# Interface mutations in a minibinder against an Erwinia DUF1380 protein

The target was a DUF1380 domain-containing protein from Erwinia, possibly just one domain of it. Its binding site combined several helices with a short exposed strand, and the binder had 63 residues.

Target sequence: MYGTPNELCIQLLKQFAPGERITLIVWTSGNVSDVLDGEDITPEEADEINADISELDSVHEYGVGEETLRAMLENVRESARAEREVRVTAGTLERIARLAGEYIRREEAEGGEGAARRHFPLELDALEAVRKLVM

Starting binder: LSREERARILAEALQLMEVYRARNEHGAEYERRARETGNPADEPIRVPDGTLAALFKLILRFV

Predicted starting complex, target first:
Amino acid sequence: MYGTPNELCIQLLKQFAPGERITLIVWTSGNVSDVLDGEDITPEEADEINADISELDSVHEYGVGEETLRAMLENVRESARAEREVRVTAGTLERIARLAGEYIRREEAEGGEGAARRHFPLELDALEAVRKLVM
Amino acid sequence: LSREERARILAEALQLMEVYRARNEHGAEYERRARETGNPADEPIRVPDGTLAALFKLILRFV
């Protein structure tokens, strides 16, 4: 679970019986920043990493180490670069989509029905999104 | 794919990547020119950088 103290208190009361004893291991963005000292991590990056800690499969067994937090920081920074918007003319974007579509069709012809979805799922999703913008 | 077809596709992909890179690096100048010309075909569309990268990755795998 991840949220403000008030939100977490409500969630705890919903998930656990009034007499149930539990152990909580608490992370804050400040703790993330302290472990990753020297990476010039921003408060926003630390908070995103802290939110992602709640989704780790092995936290309850091993905790969260510096190497894991470094990998999470790299993922956050890569995602931020990839989600940065850039400006492309409609003509250029259409040409890119047409050329990519040609190779999707070739993949389907050579690999059979569904081959493109199996081999290039993310790229096919990207092509479909772009087609909505130019068509 | 024949050698000639691969060379043609690579040349087109590199041209499109260069246009995309130049626009990304000189975005303010491109915006100014678009306002001055008023050409609808030159109007920019905002697209996530990672979406374009995925499309170029796809194109380049078949070269």
């Amino acid at each position: 679970m991840y949220g403000t103290p008030n939100e977490l208190c409500i969630q705890l009361l919903k998930q656990f019986a009034p007499g149930e004893r539990i152990t909580l291991i608490v992370w804050t963005s400040g703790n993330v920043s302290d472990v990753l000292d020297g990476e010039d991590i921003t408060p926003e990056e630390a908070d995103e990493i802290n939110a992602d800690i709640s989704e780790l499969d092995s936290v309850h067994e091993y905790g969260v180490g510096e190497e894991t937090l470094r990998a999470m920081l790299e993922n956050v920074r890569e995602s931020a670069r990839a989600e940065r918007e850039v400006r492309v003319t409609a003509g250029t974007l259409e040409r890119i989509a047409r050329l990519a579509g040609e190779y999707i069709r070739r993949e389907e012809a050579e690999g059979g029905e569904g081959a493109a979805r199996r081999h290039f799922p993310l790229e096919l999703d990207a092509l479909e999104a772009v087609r909505k913008l130019v068509m | 794919l024949s050698r000639e077809e691969r060379a043609r596709i690579l040349a087109e992909a590199l041209q499109l990547m260069e246009v995309y890179r130049a626009r990304n690096e000189h975005g303010a100048e491109y915006e100014r020119r678009a306002r001055e010309t008023g050409n609808p075909a030159d109007e920019p569309i905002r697209v996530p950088d990672g979406t374009l990268a995925a499309l170029f990755k796809l194109i380049l795998r078949f070269v």

Nothing here was measured: all structures and outcomes came from computational prediction. Each candidate was built on the current lead and compared with it. Target residues are labeled as such, and all others belong to the binder.

## V19→E/G27→P

In the starting design, V19 in helix 1 only grazed target T92, and G27 in helix 2 had no consistent partner. The candidate scored far above the start and became the current lead. E19 hydrogen-bonded to target T92 and formed a salt bridge with target R95, while P27 rested against target R87. A carboxylate plausibly suited that polar, positive patch, though either mutation could have contributed.

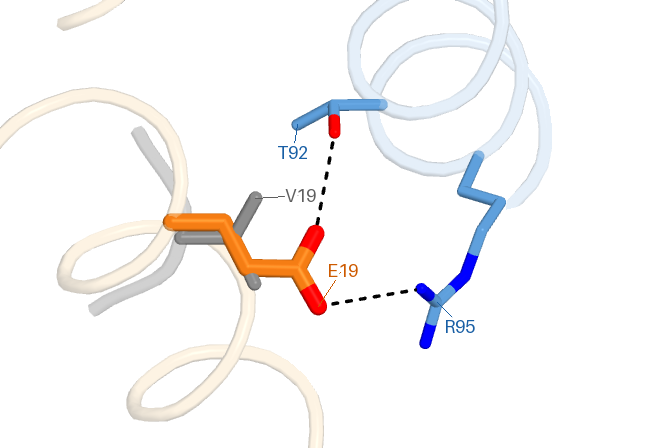
V19→E beside target T92 and R95, with the old side chain gray, the new one orange and target residues blue. Throughout, dashed lines are the polar contacts of just the one model drawn; the text counts only contacts that most of the models share.

## D49→E/L60→F

Loop residue D49 formed a salt bridge with target R84 but sat near the like charge of target E78. L60 in helix 3 touched target A71 and M72. The pair was computed to be favorable and was carried forward. E49 kept the bridge, added a backbone hydrogen bond to target A82 and reached target V86, whereas F60 had no stable contact. Reduced repulsion may have helped, but the two effects were not separated.

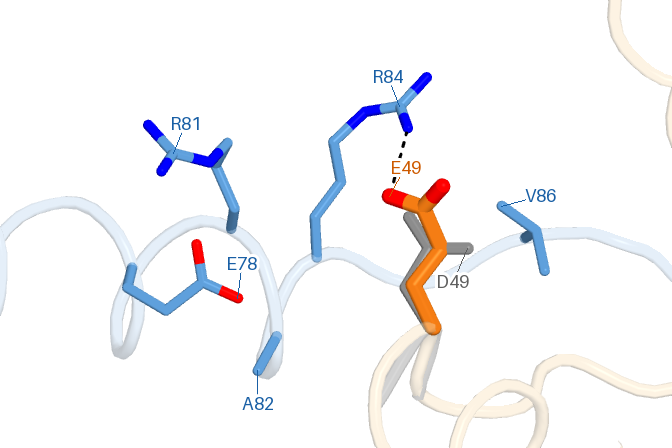
D49→E with target E78, A82, R84 and V86.

## E49→D/R61→L

E49 engaged target A82, R84 and V86, while R61 in helix 3 hydrogen-bonded to target Y103 and touched target F120. This candidate scored below the current lead and was dropped. D49 again approached target E78, and L61 kept both aromatic neighbors but lost the hydrogen bond. Either change might explain the decline.

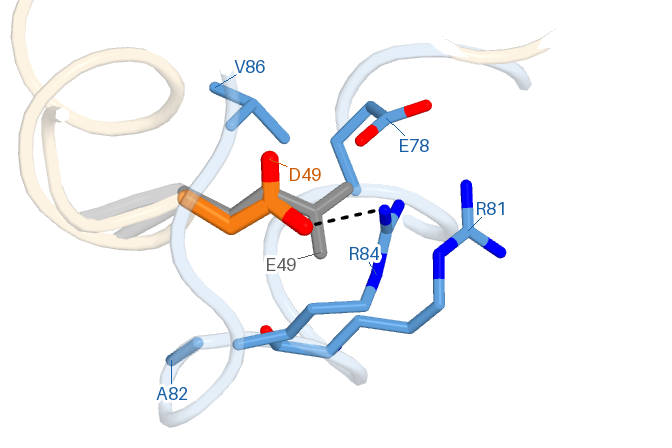
E49→D among target E78, R81, A82 and R84.

## E49→R/F62→M

This pair reversed the charge of E49, the partner of target R84, and replaced F62, which lay against target E102, Y103 and R106 at the end of helix 3. It scored about level with the current lead, which stayed. R49 formed a salt bridge with target E78 but neared the positive target R81, and M62 exchanged target R106 for target L99. The gains and losses may have canceled.

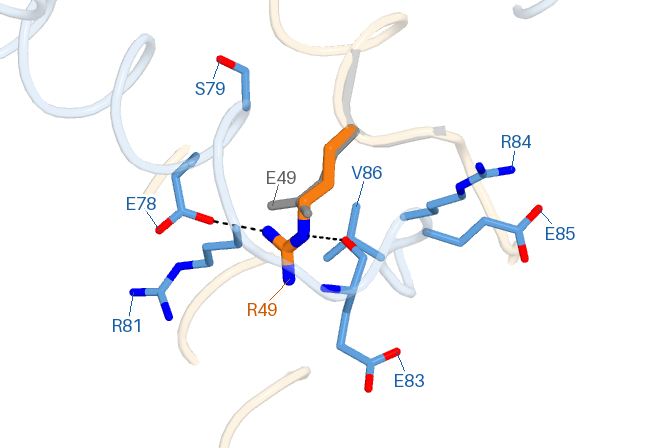
E49→R with target E78, R81, R84 and V86.

## I45→L/P48→S

In the binder's strand, I45 paired with the backbone of target V88 and touched target A90 and L93. P48 merely skimmed target residues 82–85. The mutations were computed to be roughly neutral and were not kept. L45 lost target L93 but preserved the backbone pairing, which perhaps sufficed, and S48 remained peripheral.

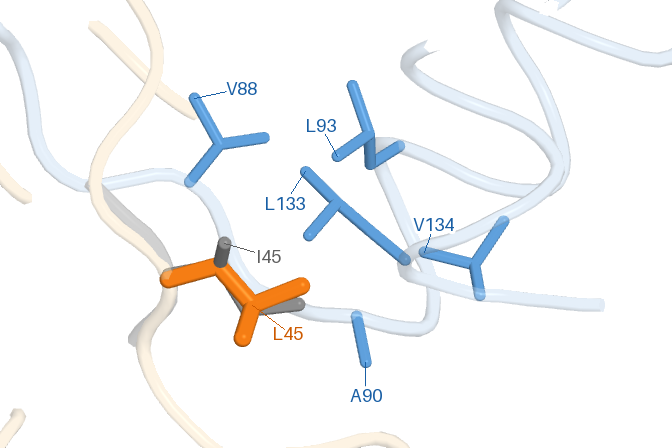
I45→L near target V88, A90 and L93.

## I45→W/P48→D

Here I45, beside target A90 and L93, became tryptophan, and the lightly engaged P48 became aspartate. The result was computed to be unfavorable, leaving the current lead in place. W45 reached target L133 and V134, but both it and V47 were out of contact with target L93. The large ring may have disturbed the strand's fit, or the added charge may have suited its acidic neighborhood poorly.

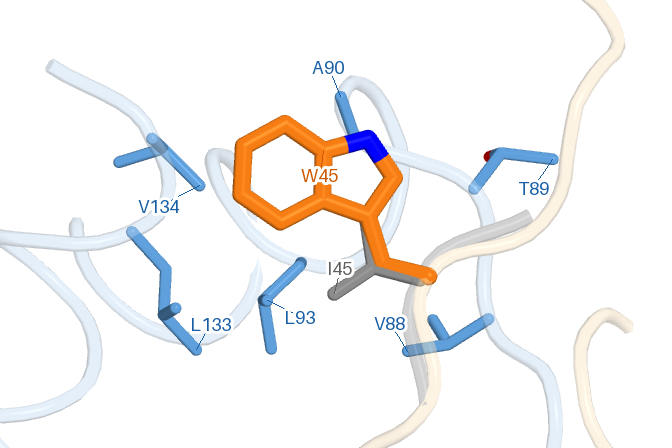
I45→W with target A90, L93, L133 and V134.

## F56→I/F62→V

Both rings sat in helix 3, F56 against target I96 and F62 against target E102, Y103 and R106. Their replacement scored far below the current lead and was discarded. I56 had no lasting contact, V62 retained only target Y103, and E19 and N24 lost hydrogen bonds. Short, beta-branched side chains probably filled the space poorly, and they can also weaken a helix.

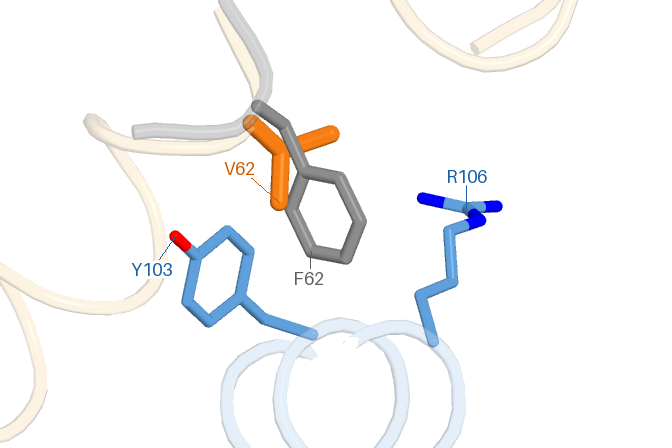
F62→V beside target Y103 and R106.

## L16→H/P27→A

L16 in helix 1 nestled against target T92, R95 and I96, while P27 only brushed target R87 in the current lead. This combination was computed to be strongly unfavorable and was set aside. H16 kept only target T92, and the E19 salt bridge disappeared. Because A27 did touch target R87, a polar ring in place of leucine seemed the likelier cause.

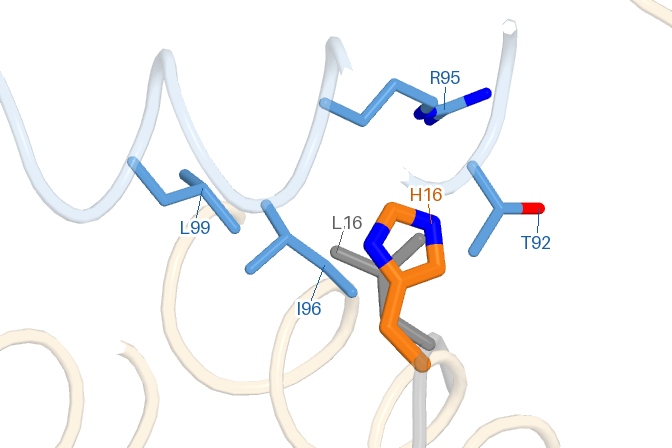
L16→H among target T92, R95, I96 and L99.

## A41→S/R46→M

Loop residue A41 lay at the fringe of target residues 89–91. On the strand, R46 formed a salt bridge with target E85 near the like-charged target R87. The candidate scored about the same, so the current lead stood. S41 made a backbone hydrogen bond to target G91, and M46 lay along target residues 85–87. Removing an attraction and a repulsion together may have balanced out.

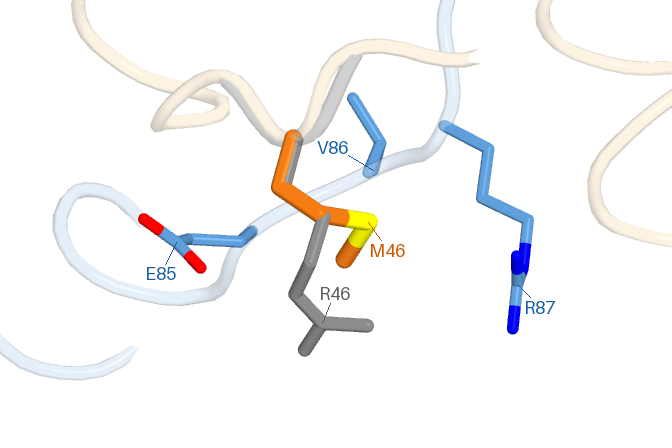
R46→M alongside target E85, V86 and R87.

## R23→V/E49→D

R23 in helix 1 touched target T89, and E49 contacted target A82, R84 and V86. This candidate scored above the current lead and replaced it. V23 and P27 both met target R87, while D49 kept its backbone bond to target R84 without the salt bridge. Since E49→D had also appeared in an unfavorable pair, removing a positive charge near target R87 was a plausible, unproven explanation.

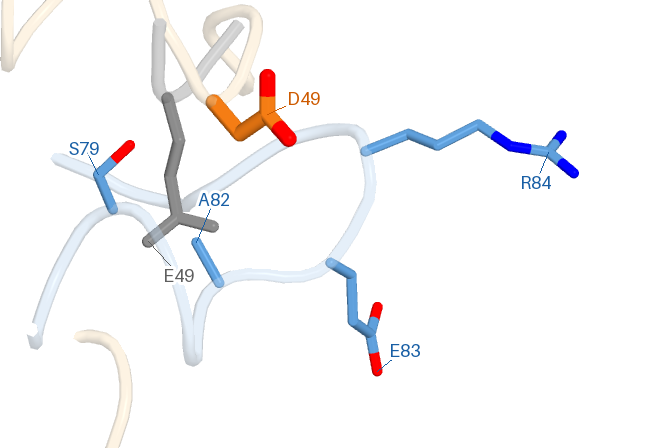
E49→D with target S79, A82, E83 and R84.

## P44→V/F62→M

P44 in the strand hardly reached target V88 and T89, and F62 now touched target E102 and Y103. Computed to be favorable, the pair became the current lead. V44 leaned on target R87, and M62 spanned target L99, E102, Y103 and R106. Valine suits strands and methionine adapts to uneven surfaces, so both may have helped, although F62→M had brought no net gain alongside E49→R.

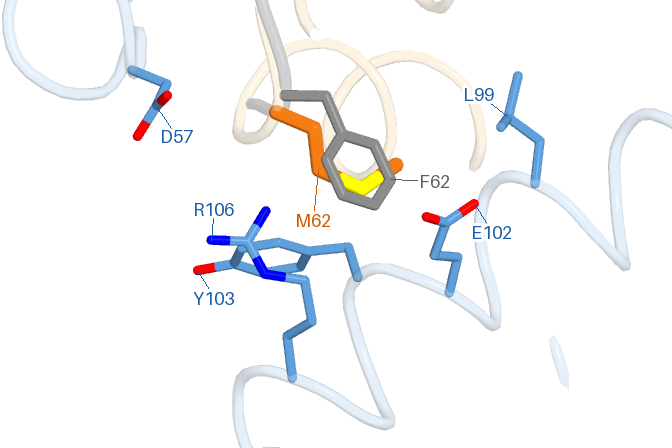
F62→M among target L99, E102, Y103 and R106.

## E12→M/R21→H

In helix 1, E12 rested on target L99 and R21 made only glancing contact with target E74. The computed effect was negligible, and neither mutation was retained. M12 kept the same partner, and H21 hydrogen-bonded to target E74 and E78. Losses elsewhere, including the bond from L1 to target D57, possibly offset that.

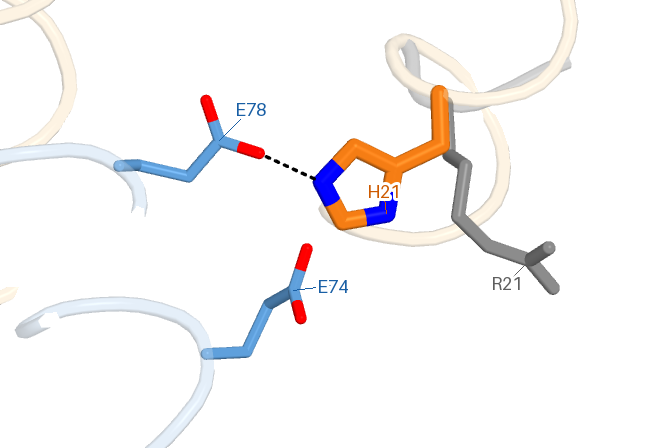
R21→H beside target E74 and E78.

## N24→L/L52→F

N24 in helix 1 touched target V86 and hydrogen-bonded to the backbone of target R87. L52 in helix 3 also touched target V86. The candidate scored below the current lead and went no further. F52 reached target V88, L93 and I96 as well, but L24 could not make the hydrogen bond. Either that loss or crowding by the ring could have outweighed the extra packing.

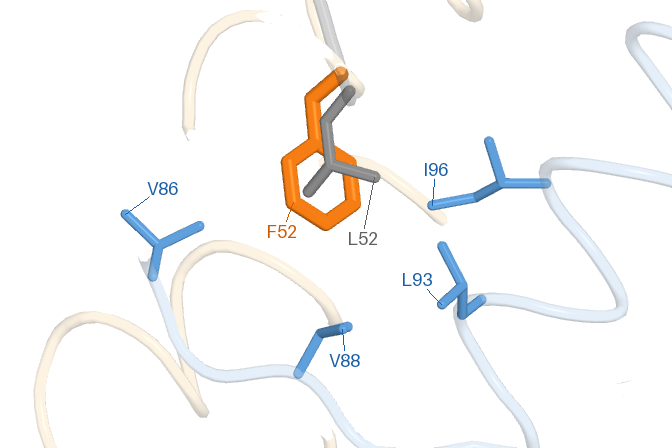
L52→F with target V86, V88, L93 and I96.

## N24→M/V47→Y

N24, bonded to target R87, was changed this time with V47, whose backbone paired with target V86. The computed effect was strongly unfavorable, and the current lead held. M24 kept its neighbors but lost the hydrogen bond, while Y47 extended to target V130 and L133. Again, a missing polar anchor or excess bulk may have been responsible.

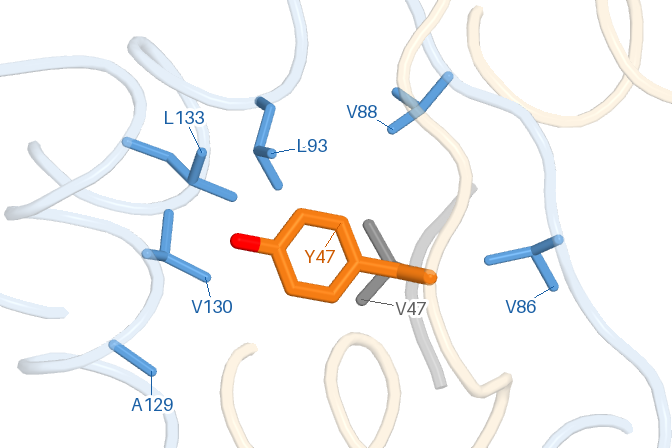
V47→Y near target V86, V130 and L133.

## P40→H/V63→N

Loop residue P40 scarcely met target A90, and terminal V63 made backbone hydrogen bonds with target D57 and S58. This variant scored below the current lead and was not adopted. H40 settled against target A90, but N63 kept only a bond to target S58, suggesting a less secure C-terminus.

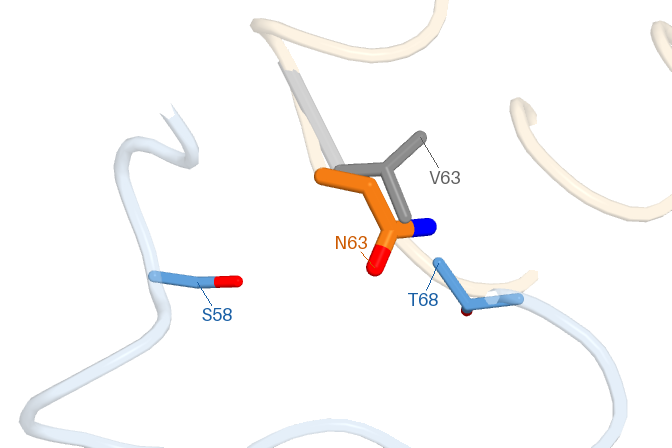
V63→N with target S58 and T68.

## R6→Y/L16→Q

In helix 1, R6 formed salt bridges with target D57 and E61, and L16 lay against target R95 and I96. The pair was computed to be unfavorable and was dropped. Y6 still touched target S58 and Y62 but lost both bridges, while Q16 added a hydrogen bond to target R95. That bond apparently did not repay the loss of charge pairing and hydrophobic character.

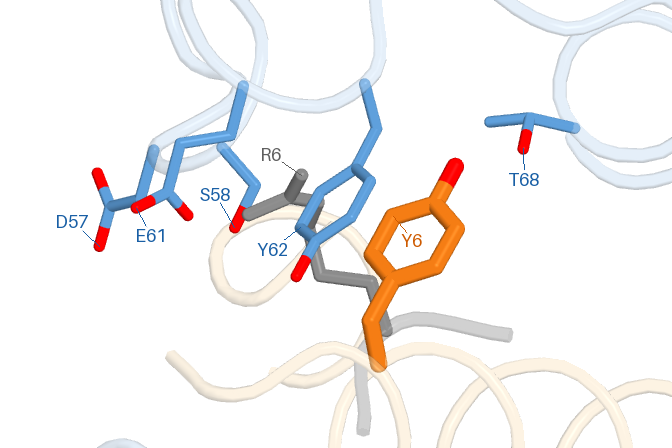
R6→Y among target D57, S58, E61 and Y62.

## What the predictions favored

The best design was the candidate that added P44→V/F62→M, and it scored far above the start. Altogether it carried V19→E/R23→V/G27→P/P44→V/L60→F/F62→M, with position 49 back at aspartate.

Final binder: LSREERARILAEALQLMEEYRAVNEHPAEYERRARETGNPADEVIRVPDGTLAALFKLIFRMV

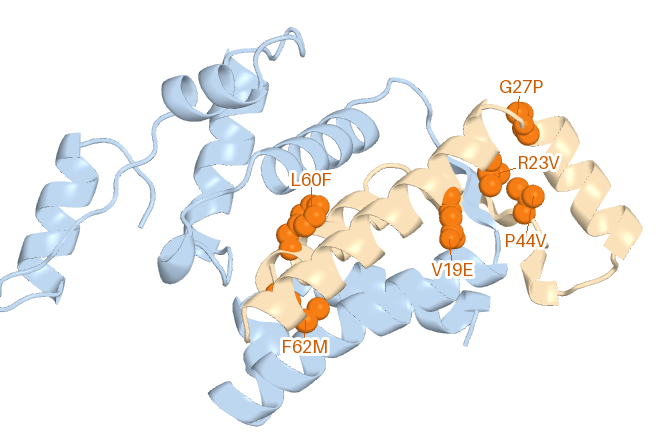
The final complex, with the target pale blue, the binder pale orange and side chains that differ from the start shown as orange spheres.

The predictions favored a hydrophobic center, with L16, L55, F56, L58, I59 and M62 covering the target helix around I96, L99, A100 and Y103. Beside it, compact I45 and V47 paired with the target's strand, and uncharged V23, P27 and V44 surrounded target R87. Polar anchors completed the modeled interface: R6 at target D57 and E61, E19 at target T92 and R95, N24 at the backbone of target R87, and the V63 backbone at target D57 and S58. Position 49 kept its backbone bond to target R84 with either charge.

Since mutations came in pairs, the warnings are inferences. The predictions disfavored polar residues at 16, short branched residues at 56 and 62 together, bulky aromatics at 45, 47 or 52, and replacing the polar anchors with side chains that offered only packing.